Scientist: The target is the host attachment protein from Gammaproteobacteria.

Target sequence: MPDWIVVADASKAIVYAQDRPKGELLEVMDLVHPEARVKDSALKTDHPGVPEKGSVRQTEDQRFARDIMAKVRHALDTNEIGGFYMAAPPHFLGLLRDSMDNHLRKSLHRDLDKNLTGAAQGDVIAAFSYPTIRT

Starting minibinder: SKELREEFLGIANDAIKMAEIIINDPKFKKYKDLFEEILKQVKDLKAGKIKDPKKMFKEIHEKIKKAGLSPETKVLRLLFLIQRAVKLAEKLN

Predicted starting complex, target first:
Amino acid sequence: MPDWIVVADASKAIVYAQDRPKGELLEVMDLVHPEARVKDSALKTDHPGVPEKGSVRQTEDQRFARDIMAKVRHALDTNEIGGFYMAAPPHFLGLLRDSMDNHLRKSLHRDLDKNLTGAAQGDVIAAFSYPTIRT
Amino acid sequence: SKELREEFLGIANDAIKMAEIIINDPKFKKYKDLFEEILKQVKDLKAGKIKDPKKMFKEIHEKIKKAGLSPETKVLRLLFLIQRAVKLAEKLN
Repeated sequence: MPDWIVVADASKAIVYAQDRPKGELLEVMDLVHPEARVKDSALKTDHPGVPEKGSVRQTEDQRFARDIMAKVRHALDTNEIGGFYMAAPPHFLGLLRDSMDNHLRKSLHRDLDKNLTGAAQGDVIAAFSYPTIRT
Repeated sequence: SKELREEFLGIANDAIKMAEIIINDPKFKKYKDLFEEILKQVKDLKAGKIKDPKKMFKEIHEKIKKAGLSPETKVLRLLFLIQRAVKLAEKLN
């Protein structure tokens, strides 16, 4: 039974499968956040006040994080995977964590606060195969 | 080398069996032609008839991804079996 490795940011997610420790990866799915493809044409960047609570972009990022975790939950519920790893930049990692239920939390082997969406597969394997010193 | 060949044949047989399971699964009825083609390619790999096993695997993987089938457990298991068989086939040459 393989594990999944979720590598994500607010714009996209790549899900890999790994069928043994330190094994080669296979890409399972590539998720593109629909809102991330639409450029912000009317941004108020000249006056960056306090962001409005529940902004459209923040709500869409939360929805994207929930969609990613729903796919992992489905795979766990159907016994397609044994567990999973995830990596994302700190803010989006927080959104992913907030989207997890107890079943997902029990099945999470490790997470990393790194954006690995641009990383070669060998670097993704290495990131989860060796301890990382934080702080 | 004898151990490597035995492992290759075992993995290739497991891939053939998995492909046959998928072909006969009603969930994948719409994709029967795709998996019958894959089954033939794996049988040809087992028989030593594939000139470029890495290219064969890449093409299979891309077709499966384009069909949206990569998340399916049986399909993913088939992909891992083929990938492992391809690596062994290259070591045997």

Colleague: All structures and outcomes here are computed predictions, with nothing measured in a lab.

Scientist: The binder's loop residue P71 rests against target V28 and M29. Estimate whether P71M improves, impairs or maintains binding.

Colleague: It likely maintains it, so the working design keeps proline. Methionine reaches target W4 and M29 but leaves V28. Elsewhere, binder H61 gains contact with target E27, while binder T73 loses its packing and binder Q83 its hydrogen bond. These changes may cancel out.

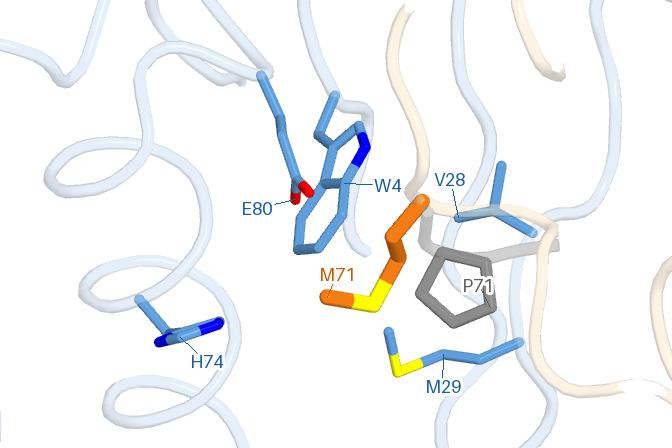
P71M beside target W4, V28 and M29, with the old side chain gray, the new one orange and target residues blue. The close-ups each come from a single predicted structure, whose polar contacts are dashed; the text goes by what most predictions agree on, which may be fewer bonds.

Scientist: Binder F80, on helix 4, lies across target A17, Q18, D19 and L26. True or false: F80K would favor binding.

Colleague: False; predicted binding is far weaker, and the binder has no reliable placement. Lysine could in principle pair with target D19, but it probably cannot replace the broad nonpolar face that the ring lays over A17 and L26.

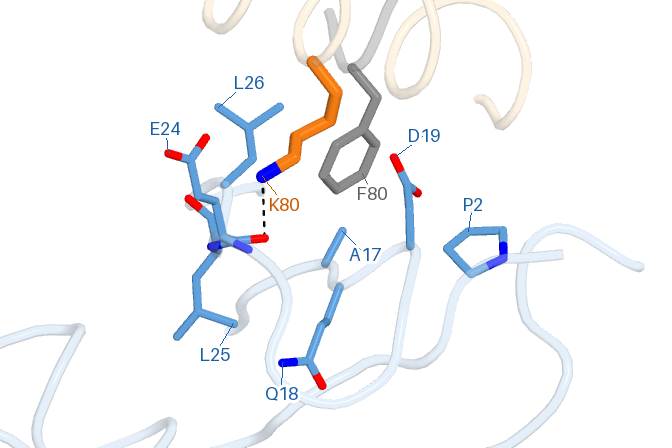
F80K with target A17, Q18, D19 and L26.

Scientist: Binder T73, also on helix 4, touches target E80 and hydrogen-bonds to it. Is the T73V variant a stronger binder than the working design?

Colleague: No, it is predicted to be equivalent, and threonine stays. Valine has a similar shape and still touches target E80, while binder H61 picks up contact with target E27. Losing the hydroxyl costs little, which suggests its hydrogen bond is dispensable.

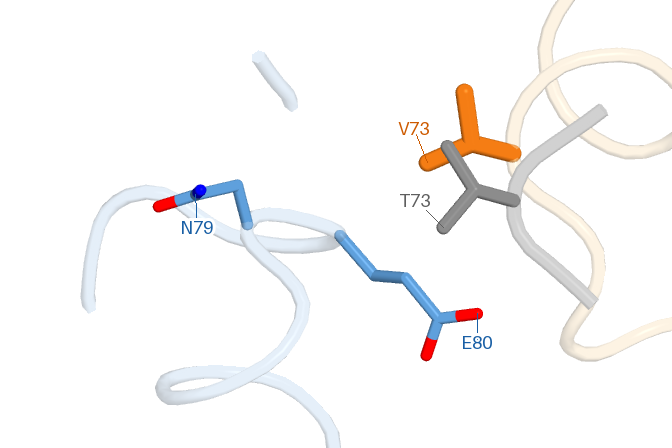
T73V beside target N79 and E80.

Scientist: On the same helix, binder L76 nestles against target A17, V28 and L26. What happens to binding if we go with L76V?

Colleague: Nothing really; modelled binding is roughly unchanged, and leucine stays. Valine only grazes target A17 and L26, so this position seems to tolerate a shorter side chain that is still nonpolar.

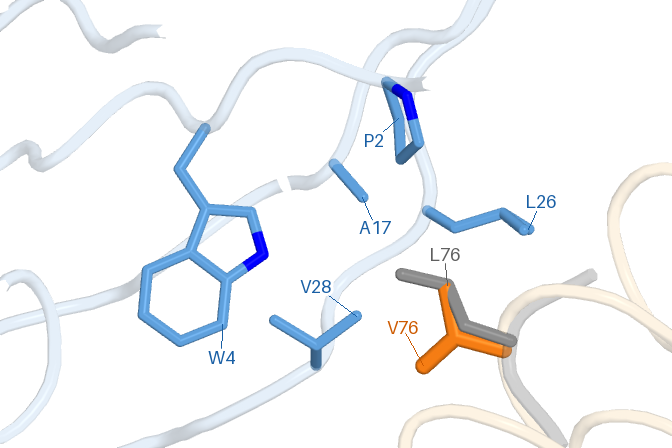
L76V with target A17, L26 and V28.

Scientist: Binder F57, on helix 3, leans on target L26. Characterise the binding outcome of F57L.

Colleague: Impaired binding is predicted, and the arrangement of the complex becomes uncertain. Leucine is hydrophobic too, so the ring's size or shape probably matters, either for reaching target L26 or for supporting the binder's own helices.

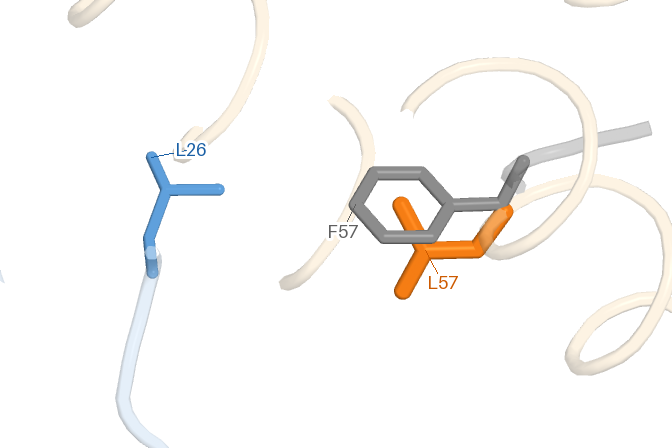
F57L beside target L26.

Scientist: The binder's loop residue S70 touches target V28, and binder R84 forms a salt bridge with target D19, near the like-charged target R20. Binder T73 and F80 have their original contacts. Determine whether S70W+T73Y+F80K+R84Y retains, exceeds or falls short of the working design's binding.

Colleague: It falls far short in the prediction, with no dependable complex to inspect. F80K is very damaging alone and could account for this, so the three new aromatics cannot be judged individually.

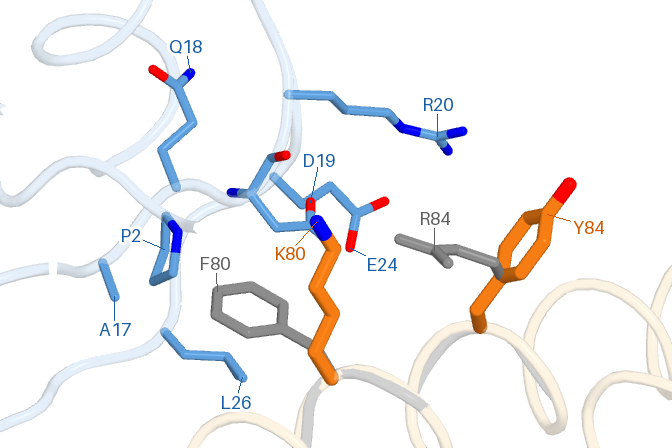
F80K and R84Y, laid onto the earlier design's pose, with target A17, D19, R20 and L26.

Scientist: Binder Q83, on helix 4, hydrogen-bonds to target E24 and touches target L26. Binder F57, S70 and L76 between them cover target A17, L26 and V28. Estimate how F57L+S70D+L76K+Q83R affects binding.

Colleague: It likely impairs it severely, and no clear binding position emerges. F57L already hurts by itself, and bringing charges up against a nonpolar patch may add to the damage.

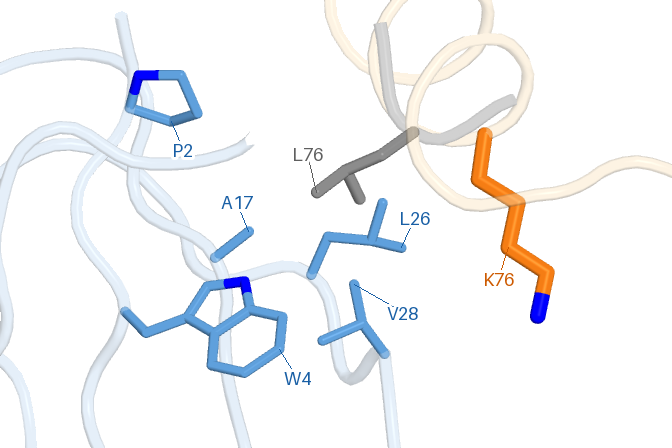
L76K with target A17, L26 and V28.

Scientist: Back to binder T73 and its hydrogen bond to target E80. True or false: T73N would favor binding.

Colleague: False; binding is expected to be about the same, so the swap is not kept. Asparagine still touches target E80 but hydrogen-bonds to the backbone of target N79, and binder S70 loses contact with target V28. One polar contact apparently substitutes for another.

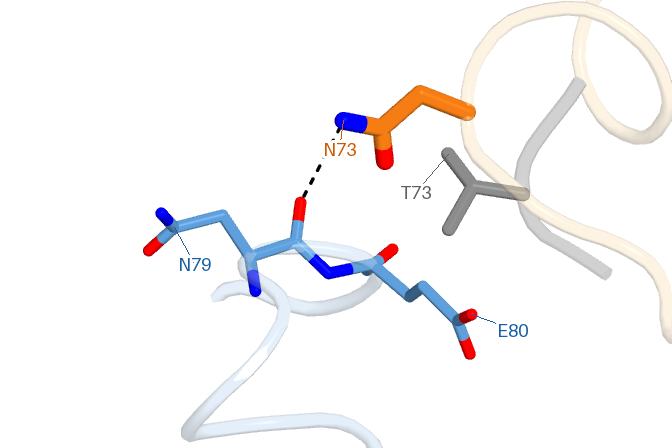
T73N beside target N79 and E80.

Scientist: The binder's loop residue E72 sits near target E80, another negative charge. Is the E72F variant a stronger binder?

Colleague: Yes, it is predicted to be stronger, and it becomes the working design. The ring lies against target E80, which also gains a salt bridge with binder K27. Binder K65 now touches target E27, and binder P71 touches target W4. The likely benefit is trading charge repulsion for packing along the glutamate's carbon chain.

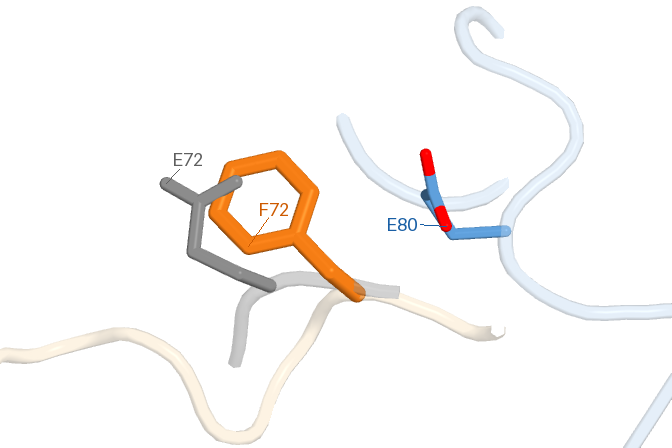
E72F beside target E80.

Scientist: Binder F80 still covers target A17, Q18, D19 and L26. What happens if we go with F80E?

Colleague: Predicted binding gets much weaker, with no trustworthy fit. Glutamate may repel target D19, but since lysine also fares badly here, losing the large hydrophobic ring is the simpler explanation.

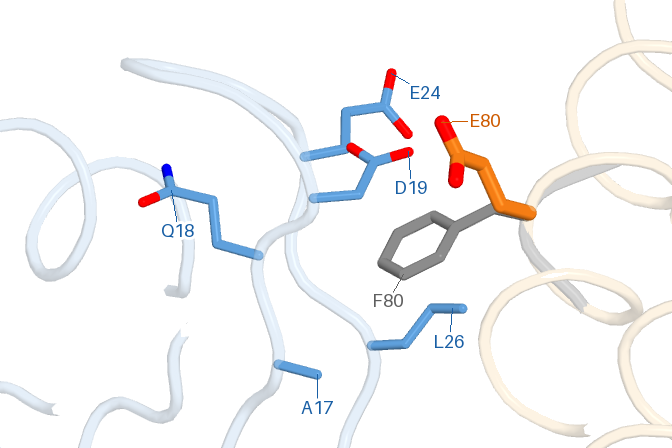
F80E, laid onto the earlier design's pose, with target A17, Q18, D19 and L26.

Scientist: Binder F72 and T73 both press on target E80, with T73 now making side-chain and backbone hydrogen bonds. Binder F57 touches target L26, while the binder's loop residue K30 has no lasting contact. Characterise the outcome of K30D+F57L+F72D+T73V.

Colleague: Impaired binding, as modelled. Binder V73 still touches target E80, but the binder's D30, L57 and D72 make no consistent contact, and the extra contacts that came with E72F disappear. Losing both rings and restoring a negative charge at position 72 are plausible causes, though their shares are unknown.

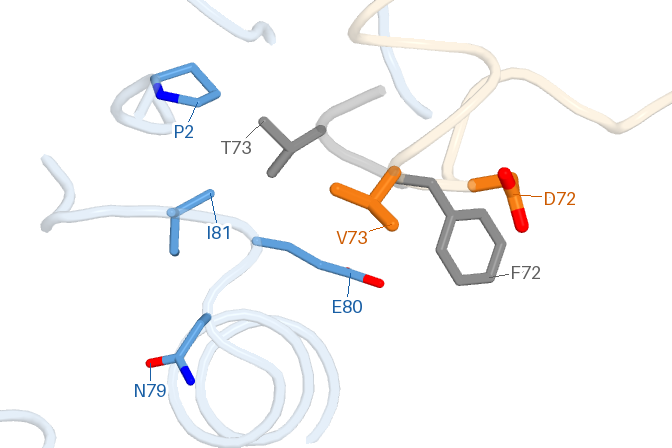
T73V and F72D with target N79, E80 and I81.

Scientist: Binder A47 on helix 2 and I64 on helix 3 make no regular contact with the target. Binder S70 meets target V28, and binder T73 bonds to target E80. Determine whether A47K+I64L+S70D+T73I retains, exceeds or falls short of the working design's binding.

Colleague: It is predicted to fall far short, and its placement is unresolved. Aspartate may suit target V28 poorly, or the binder's fold may be disturbed, but the contacts cannot settle the cause.

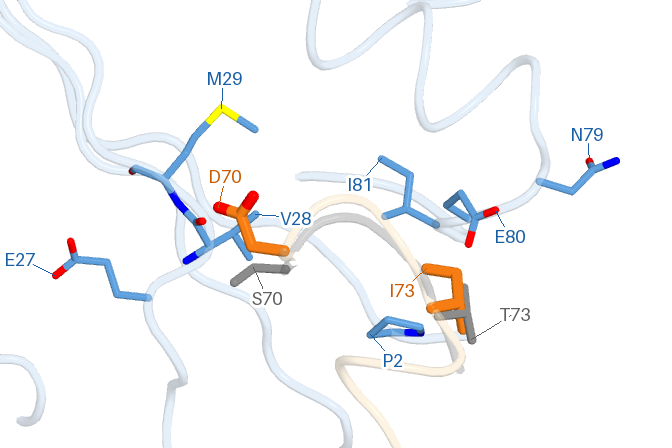
T73I and S70D, laid onto the earlier design's pose, with target E27, V28 and E80.

Scientist: Binder H61, on helix 3, touches target L26 and E27 and hydrogen-bonds to the latter's backbone. Its binder neighbour I60 has no stable target contact, while the binder's F72 and F80 rings cover target E80 and the patch around A17, respectively. Estimate the effect of I60N+H61R+F72E+F80Y.

Colleague: It likely impairs binding greatly, leaving no credible docking. F72E undoes an earlier gain, and the other swaps may disturb packing. This does not tell us whether F80Y alone would be tolerated.

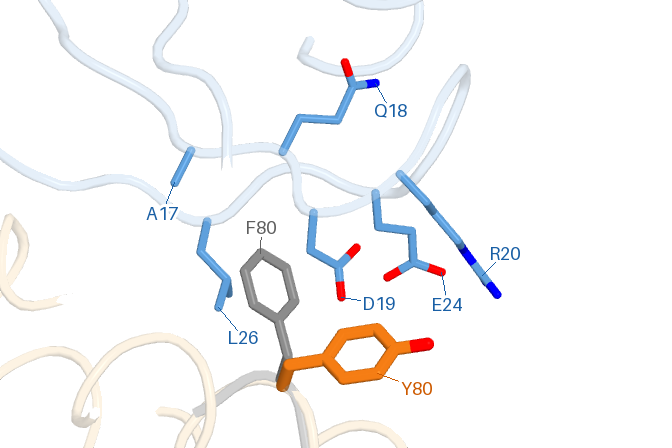
F80Y, laid onto the earlier design's pose, with target A17, Q18, D19 and L26.

Scientist: Binder T73 holds target E80 through packing and both side-chain and backbone hydrogen bonds. True or false: T73A would favor binding.

Colleague: True; the predicted gain is large, and T73A joins E72F in the working design. Alanine keeps the packing and the hydrogen bond from its own backbone to target E80. No new contact explains the gain. Perhaps a smaller side chain lets the helix settle more comfortably. That would fit valine and asparagine bringing no benefit, although those trials have E72 next door.

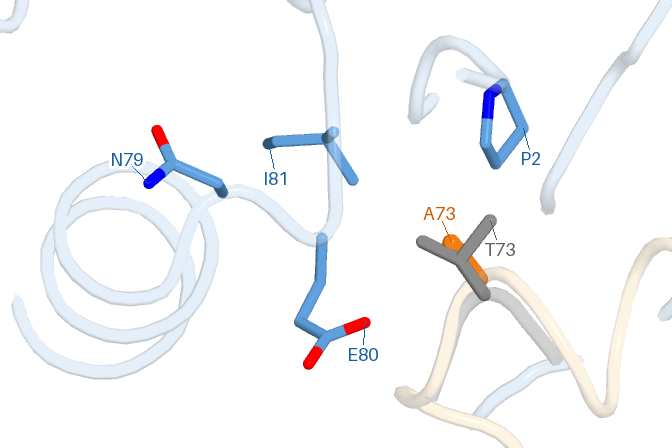
T73A with target P2, N79, E80 and I81.

Scientist: Binder K87, on helix 4, touches target E24 and forms a salt bridge with it. Binder F57 and F80 share target L26, and binder S70 meets target V28. Is F57G+S70A+F80K+K87E a stronger binder than the working design?

Colleague: No, it is computed to be far weaker, without a well-defined complex. Both rings are stripped from target L26, and an attraction to target E24 becomes a probable repulsion. F80K alone might be enough to explain it.

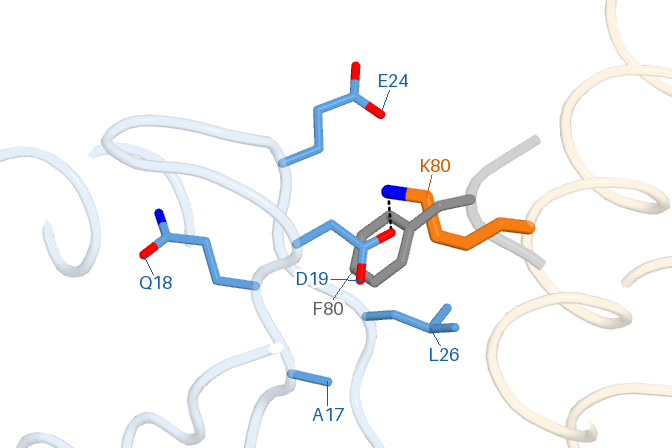
F80K with target A17, D19, E24 and L26.

Scientist: Binder L76 now sits against target A17 and V28. What happens if we go with L76K alone?

Colleague: Modelled binding gets much weaker, and the binder finds no convincing position. Since valine is tolerated here, the likely problem is the cost of taking a charged group out of water and burying it against nonpolar residues.

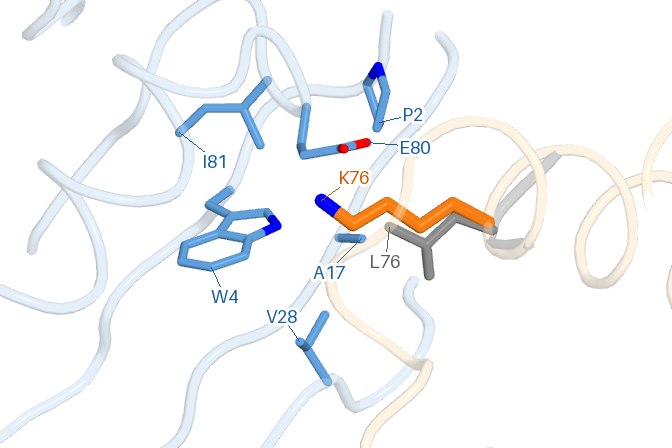
L76K, laid onto the earlier design's pose, with target P2, W4, A17 and V28.

Scientist: Binder P71 touches target W4 and V28, and binder Q83 hydrogen-bonds to target E24. Binder E37 on helix 2 and R77 on helix 4 have no persistent target contact. Characterise the outcome of E37K+P71V+R77K+Q83M.

Colleague: Improved binding is predicted, and all four swaps enter the working design. Binder V71 rests on target W4, and binder M83 lies against target E24 and L26. Binder K65 gains contact with target V28 and a salt bridge to target D30, while neither new lysine engages the target consistently. Extra nonpolar packing may be the reason, but no single swap can take the credit.

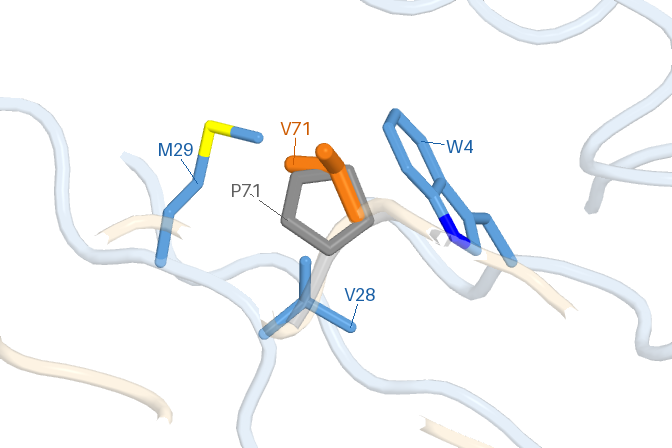
P71V with target W4, V28 and M29.

Scientist: Binder H61 bonds to the backbone of target E27, and binder V71 touches target W4. Binder L76 covers target P2, A17 and V28, and binder R84 pairs with target D19. Determine whether H61Q+V71F+L76D+R84V retains, exceeds or falls short of the working design's binding.

Colleague: It is expected to fall far short, and its contacts cannot be reliably assigned. L76D is a likely contributor, since it puts a charge where lysine also fares badly, but the lost salt bridge and the other swaps may matter too.

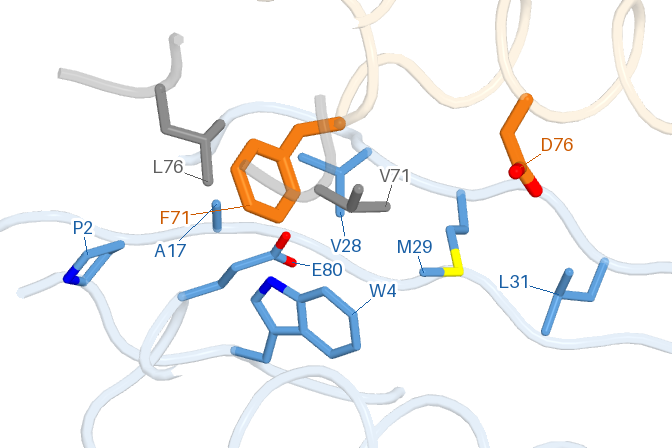
V71F and L76D with target P2, W4, A17 and V28.

Scientist: Which design comes out best overall?

Colleague: The one carrying E37K+P71V+E72F+T73A+R77K+Q83M. Its predicted binding is far better than the starting design's, and its interface is modelled with confidence.

Final sequence: SKELREEFLGIANDAIKMAEIIINDPKFKKYKDLFEKILKQVKDLKAGKIKDPKKMFKEIHEKIKKAGLSVFAKVLKLLFLIMRAVKLAEKLN

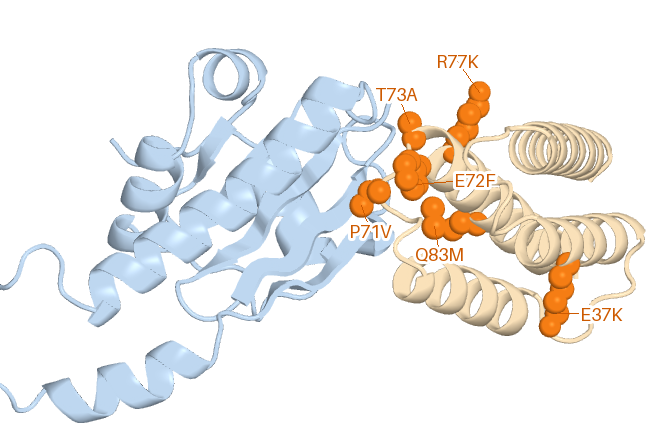
The whole final complex, with the target pale blue, the binder pale orange and side chains that differ from the start as orange spheres.

Scientist: So what does this target want from a binder?

Colleague: The predictions favor nonpolar cover over the target's strand residues A17, L26 and V28. On the binder, that means phenylalanine at 57 and 80 and an aliphatic side chain at 76, where leucine and valine both serve. Beside target E80, they favor phenylalanine over an acid at binder position 72, and a small alanine at 73, whose backbone supplies the hydrogen bond. Binder V71 and M83 fit against target W4 and L26, though their support comes only from a combined trial.

Polar contacts surround this core: binder H61 bonds to the backbone of target E27, and binder K65 pairs with target E27 and D30. The binder's K27, R84 and K87 pair with the target's E80, D19 and E24, respectively. Positive charges seem to suit this acidic rim, although no trial isolates them.

The predictions argue against lysine at binder position 76, either charge at 80, a negative charge at 72 and shrinking F57 to leucine.